Student: An isoleucine on one strand of the target, a transglycosylase from Ruminococcaceae bacterium BL-4, meets both a serine and a tyrosine of this nanobody's CDR2.

Target: MNVKIPKEQSLKITCAFCKKDFYTNEIRLKTRMHTCGIEDTYYCCPRCGKEYLVCQTNSEIRELMSERESLKGYANQTDIKNYNRFKTVDAEIKRQMKELNHKG

Starting nanobody: QVQLQESGGGLVQAGGSLRLSCAASGSFYFPLPMGWYRQAPGKEREQVAGISHGGDTYYADSVKGRFTISRDNDTVYLQMNSLKPEDTAVYYCAALALEGYYSGDGKKYWGQGTQVTVSS

Structure prediction before any mutation:
Amino acid sequence: MNVKIPKEQSLKITCAFCKKDFYTNEIRLKTRMHTCGIEDTYYCCPRCGKEYLVCQTNSEIRELMSERESLKGYANQTDIKNYNRFKTVDAEIKRQMKELNHKG
Amino acid sequence: QVQLQESGGGLVQAGGSLRLSCAASGSFYFPLPMGWYRQAPGKEREQVAGISHGGDTYYADSVKGRFTISRDNDTVYLQMNSLKPEDTAVYYCAALALEGYYSGDGKKYWGQGTQVTVSS
């Protein structure tokens, strides 16, 4: 069961919309595709259903995330090439996420 | 993995103020839900404040109106005003790395803690 995580492994948050408390183990991140390859990541308040946007990604970011994941098992201190590529990809994801999700 | 570094603790007289900081770094790409916990000697660790991905907050009743949690990028702060001797504790920053294809294993990560001592 996806909510078997104990409350001690969770955080308590108050929903700004309904003012009721919930624990983060009661939510799941969901995704929804927009046009032009933009994907929303969000969750719903388990008490009232209010949606909360967490972030957006685009196709390039998701491709980089896939590459990072493929390198994760091979990127260690004994494989410097894959470690360096992993760090480079990770930094690029962070840069592009900040740019896409920045509010001016 | 997520690393948390707290700072800002210390000794203060009752009625005084302190501001704690917690810088999060590691394998994540969006704001993590984070919180502040405290543990006094012989007591269980308790959550005193929390902040969600989107900036919604939580406060324990014992600190409402006195403590304020806030976020600037991946650094979370706890402004503690009107401190009382009963606020004496080790304060721990926590972050939740949610399960998903981005980065995370659904675990709560902890800082090493920072001592806050409020004298009479």

How should I read the comparisons?

Tutor: Structures and outcomes alike are computed, with no experiment behind them. Each mutant is compared with the parent sequence, the best design so far. Numbering is sequential along each chain, not by an antibody scheme.

Student: Does the H53F/D56I mutant show enhanced affinity over the start?

Tutor: Yes, predicted affinity is enhanced, and both mutations enter the parent sequence. In CDR2, F53 keeps the contact with target V54 and adds Y43. I56 gives up target A16 and a hydrogen bond to target Y52, but lies against that ring, I13 and F22. Hydrophobic side chains seem to suit these strands, though neither mutation can be credited alone.

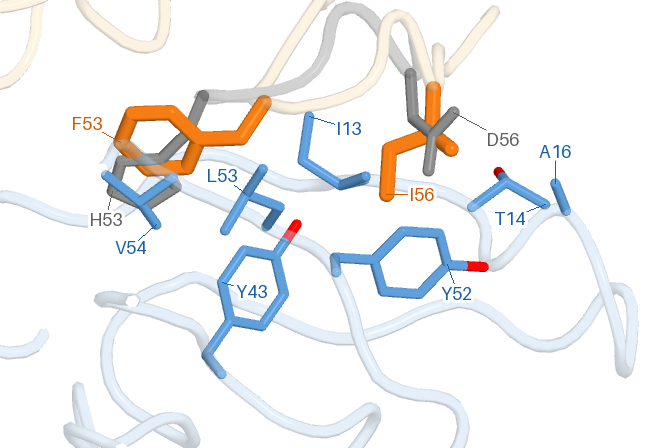
H53F and D56I near target I13, Y43, Y52 and V54, with old side chains gray, new ones orange and target residues blue. Throughout, dashed lines are the polar contacts of just the one model drawn; the text goes by what most predictions agree on, which may be fewer bonds.

Student: Would I51M with D105Y be a gain or a loss for binding?

Tutor: Neither, as modelled, so the parent stays. CDR2 position 51 only grazes target I13 either way, and neither residue at CDR3 position 105 finds a lasting partner.

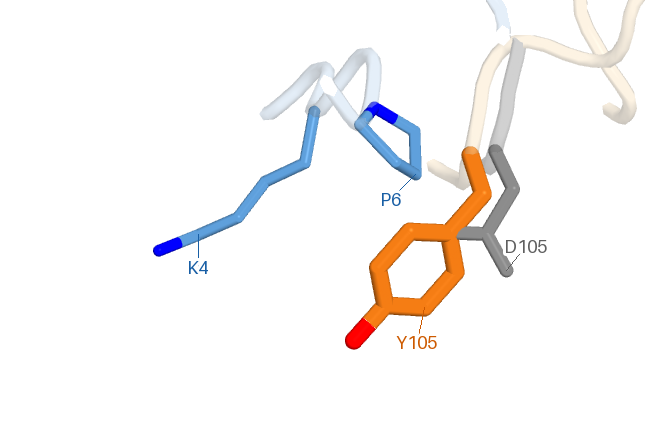
D105Y with target K4 and P6.

Student: What is the expected outcome of Y58R with G104P?

Tutor: Binding is likely much impaired. In CDR2, Y58 rests on target K12, I13 and D21. Arginine forms a salt bridge with D21 but brings a positive charge near K12. In CDR3, proline loses a faint touch on target V3. Repulsion, the missing ring or a stiffened loop could each contribute.

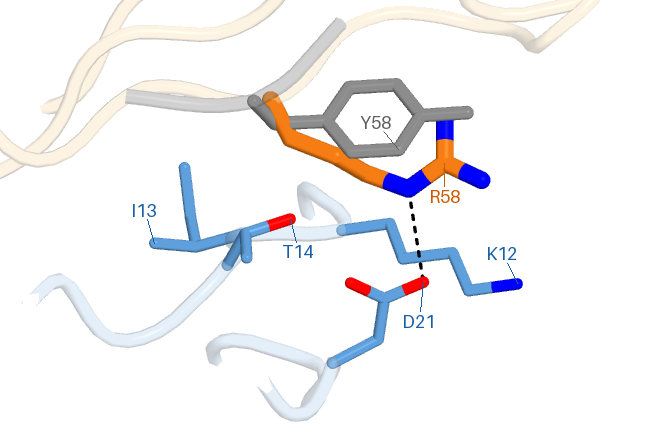
Y58R with target K12, I13, T14 and D21.

Student: By your estimate, does D105Y alone strengthen, weaken or preserve binding?

Tutor: It preserves it, by this estimate, and is not kept. Like aspartate, tyrosine makes no stable target contact here.

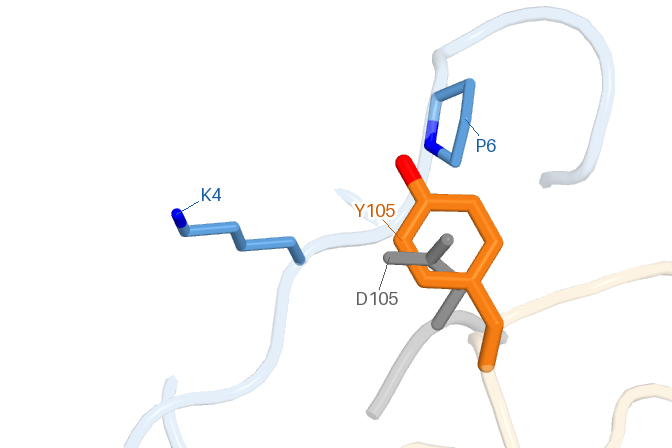
D105Y shown with target K4 and P6.

Student: Tell me what T57S with K108Q does to affinity.

Tutor: It leaves predicted affinity about unchanged. CDR2 position 57 bonds to target T14 through its backbone, which serine does too. In CDR3, glutamine trades lysine's contacts with target Q9 and S10 for a hydrogen bond to the L11 backbone.

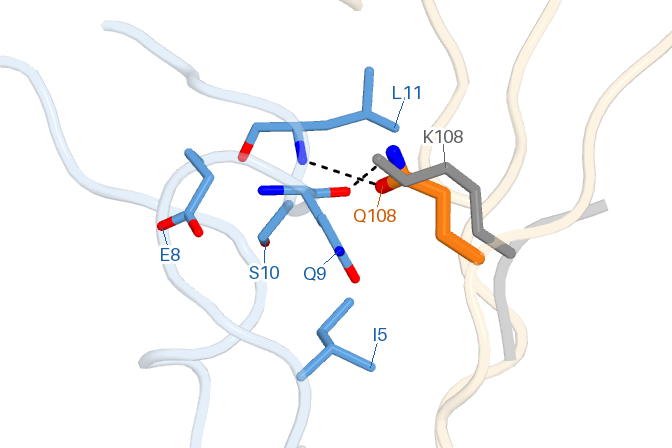
K108Q with target Q9, S10 and L11.

Student: Does Y29F with I56D enhance affinity over the parent sequence?

Tutor: No, predicted affinity is diminished. Without its hydroxyl, CDR1 residue 29 loses hydrogen bonds to R68 and D90 on the target's helices. Aspartate at 56 retains target Y52 but lets go of I13 and F22. Either loss could matter.

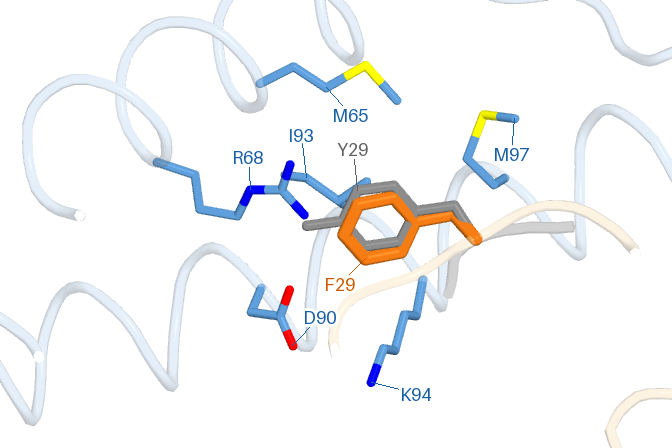
Y29F with target R68, D90, I93 and K94.

Student: Would L98I be a gain or a loss?

Tutor: Neither, by prediction. This CDR3 residue goes from brushing target L29 to resting on V3, and its loop picks up backbone bonds to target N2. Contacts with a possibly mobile chain end may be worth little.

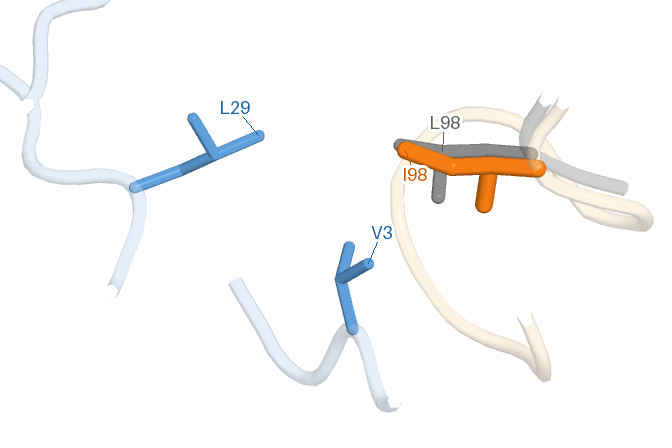
L98I with target V3 and L29.

Student: What should I expect from Y29G?

Tutor: Binding is likely impaired. Glycine makes a backbone bond to target K98, but that apparently cannot replace tyrosine's bonds to R68 and D90 and its packing against M65, I93, K94 and M97.

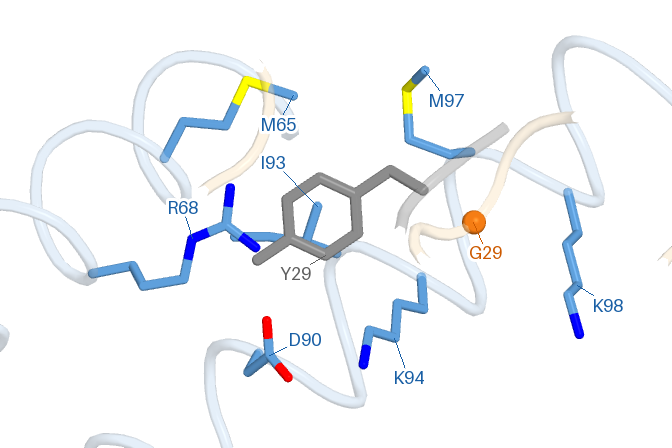
Y29G with target R68, D90, M97 and K98.

Student: Would you estimate that Y58E strengthens, weakens or preserves binding?

Tutor: It weakens it greatly, by this estimate. Glutamate forms a salt bridge with target K12, but contact with D21 goes, as does the backbone bond between binder T57 and target T14. Mutants with either charge at 58 fare badly despite a salt bridge, suggesting that this surface prefers the neutral ring.

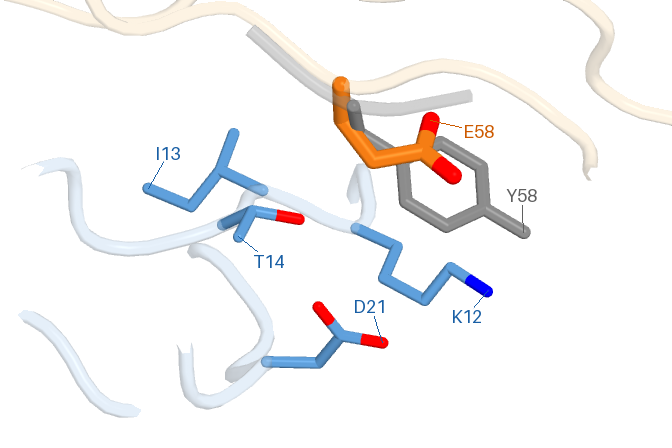
Y58E with target K12, I13, T14 and D21.

Student: What does F28Y with S52P do to affinity?

Tutor: It lowers predicted affinity. CDR1 residue 28 still skims target K94, and proline in CDR2 meets target I13 as serine does. These unchanged contacts don't explain the drop, though several others shift nearby.

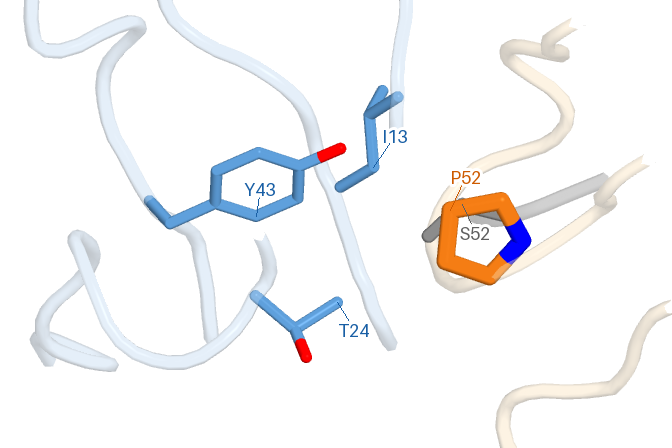
S52P with target I13, T24 and Y43.

Student: Does Y29W with G106A show enhanced affinity?

Tutor: No, it is diminished in the model. Tryptophan keeps target M65 and R68 but loses both hydrogen bonds and the packing from D90 to M97, perhaps because it fits poorly. Alanine in CDR3 settles against target I5, and its effect cannot be separated.

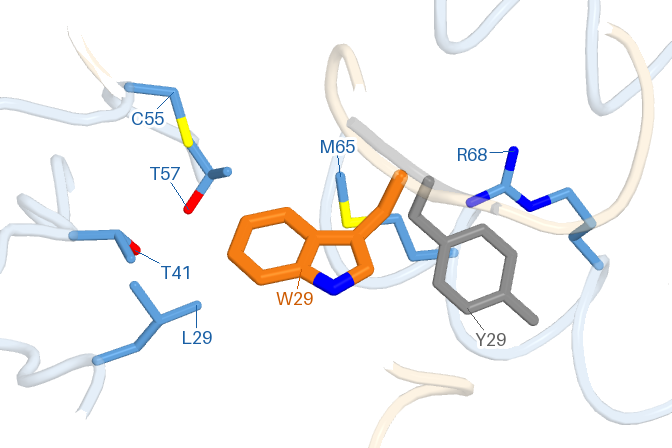
Y29W with target M65 and R68, the old binder laid onto the new pose.

Student: Is S52Y a gain or a loss?

Tutor: A predicted gain, and it joins the parent sequence. Serine reaches only target I13, whereas tyrosine also reaches F22, T24, I27 and Y43. The ring probably fills a largely hydrophobic space that serine leaves open.

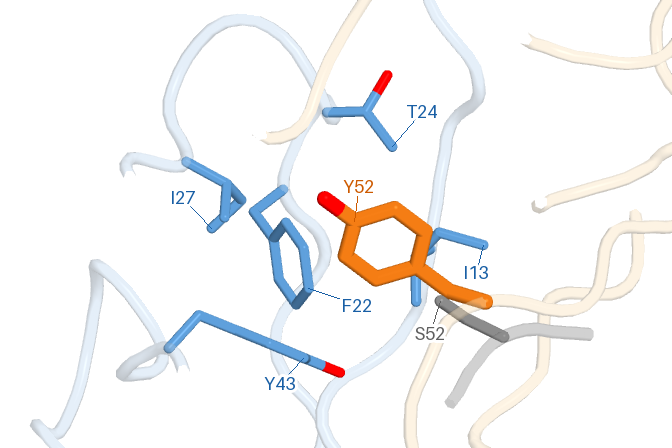
S52Y with target I13, F22, T24, I27 and Y43.

Student: What is expected of G35S with G54L against this new parent?

Tutor: Binding is likely much impaired. Serine in CDR1 presses closer to target L11, while leucine in CDR2, like glycine, hardly meets target L53. Binder Y52 loses target F22, and binder F53 its backbone bond to target Y43. One or both glycines may provide room or backbone freedom that seats CDR2.

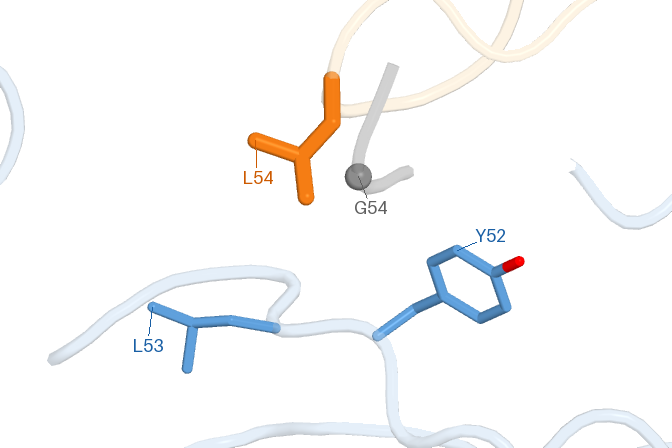
G54L with target Y52 and L53.

Student: Does F28Y with F30L strengthen, weaken or preserve binding?

Tutor: It preserves it, by this estimate. Residue 28 remains marginal beside target K94. Leucine at CDR1 position 30 holds target C55 and M97 while dropping V54 and N101, so a smaller hydrophobic residue seems adequate.

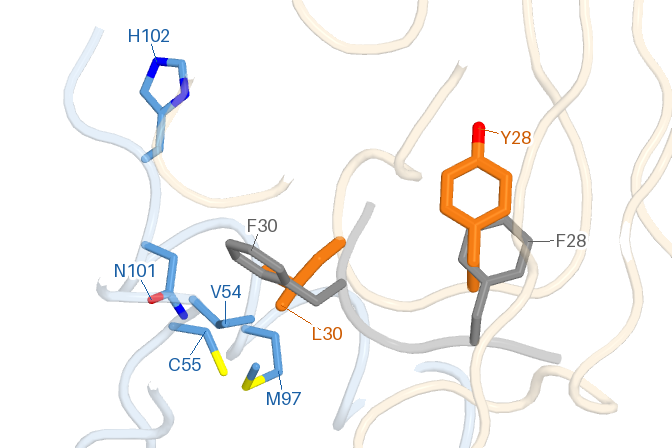
F30L and F28Y with target V54, C55, M97 and N101.

Student: Tell me what Y29F with G104H does to affinity.

Tutor: Computed affinity is about unchanged. Phenylalanine again loses the bonds to target R68 and D90. Histidine bonds to the target I27 backbone, as glycine does, and adds packing and a hydrogen bond with R28. That may offset the loss, or the hydroxyl may matter less than the ring.

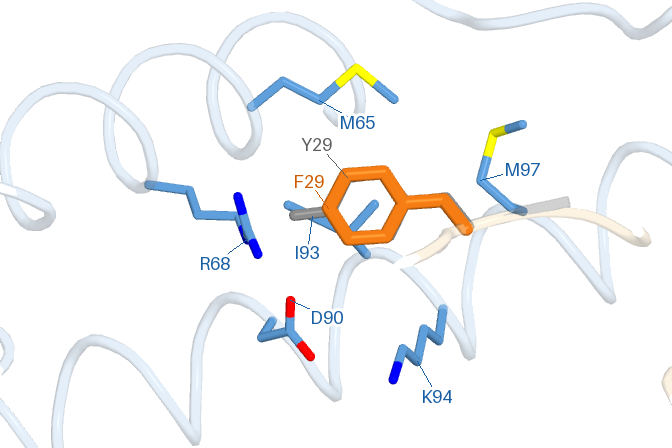
Y29F among target R68, D90, I93 and K94.

Student: Does G50Y with Y52L enhance affinity?

Tutor: No, predicted affinity is greatly diminished. Leucine keeps target I13, T24 and Y43 but misses F22 and I27. CDR2 residue 50 goes from grazing target I13 to lying on L11, which binder L96 no longer contacts. Lost packing and crowding are both plausible causes.

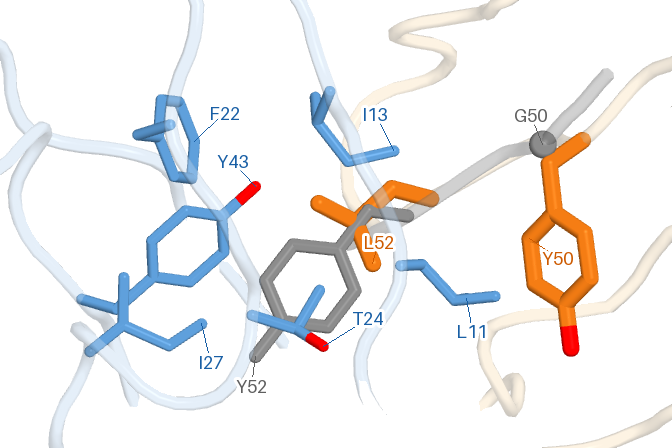
Y52L and G50Y with target L11, I13, F22 and I27.

Student: Would L98I with G104H be a gain or a loss?

Tutor: Neither, as predicted. Residue 98 loses its slight contact with target L29, and 104 exchanges its backbone bond to target I27 for a glancing touch on I5. CDR3 seems able to rearrange at little cost.

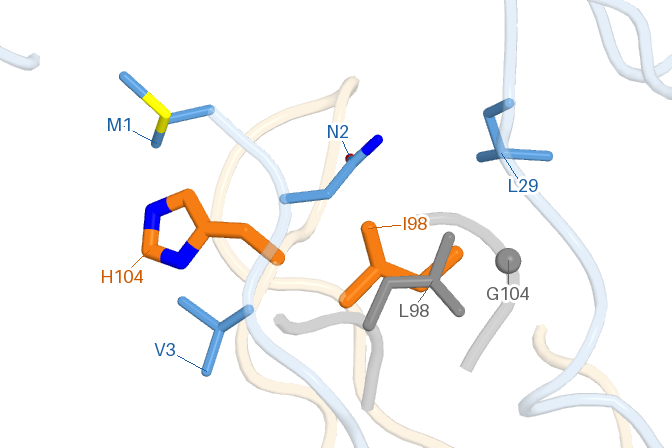
G104H and L98I with target N2, V3 and L29, the old binder laid onto the new pose.

Student: What is the expected outcome of F53V with S103E?

Tutor: Binding is likely impaired. Valine keeps target V54 and the backbone bond to Y43 but no longer lies against that ring. Glutamate in CDR3 loses serine's light contacts with target I27 and L29. The pose shifts and binder Y52 leaves target I13 and F22, though either mutation could be responsible.

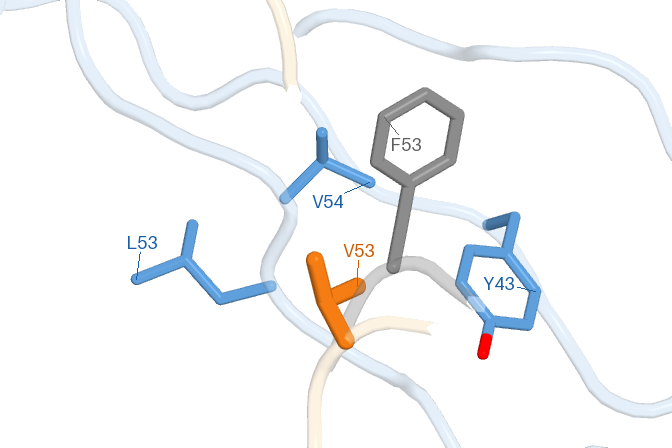
F53V with target Y43, L53 and V54.

Student: Which design comes out best, and what does this target want?

Tutor: The best carries S52Y, H53F and D56I. Its predicted binding is far better than the start's, with a confidently modelled interface.

Final nanobody: QVQLQESGGGLVQAGGSLRLSCAASGSFYFPLPMGWYRQAPGKEREQVAGIYFGGITYYADSVKGRFTISRDNDTVYLQMNSLKPEDTAVYYCAALALEGYYSGDGKKYWGQGTQVTVSS

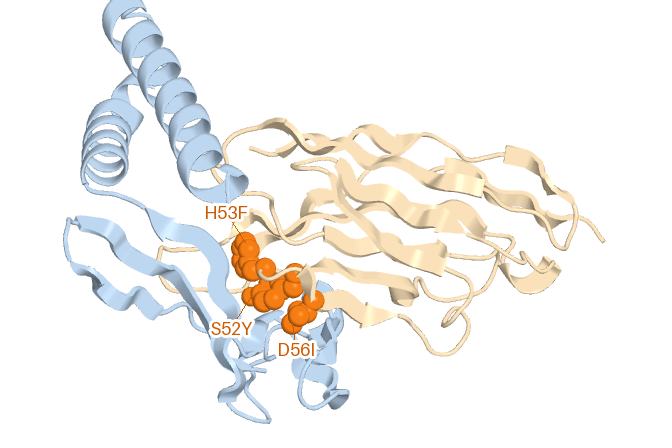
The final complex, with the target pale blue, the binder pale orange and the S52Y, H53F and D56I side chains as orange spheres.

Tutor: The predictions favor an aromatic, hydrophobic CDR2 over target I13, F22, Y43 and V54. Single mutations support the binder's tyrosines at 52 and 58, while support for F53 and I56 comes from paired changes. Against the target's helices, they favor tyrosine at binder position 29, with phenylalanine tolerated in one pairing. Position 30 appears to accept leucine, and several CDR3 mutations make little difference.

They disfavor a charge at 58 and glycine at 29. With less certainty, because the mutations come in pairs, they also argue against tryptophan at 29, proline or leucine at 52, valine at 53, aspartate at 56, and replacing the binder's glycines at 35, 50 and 54.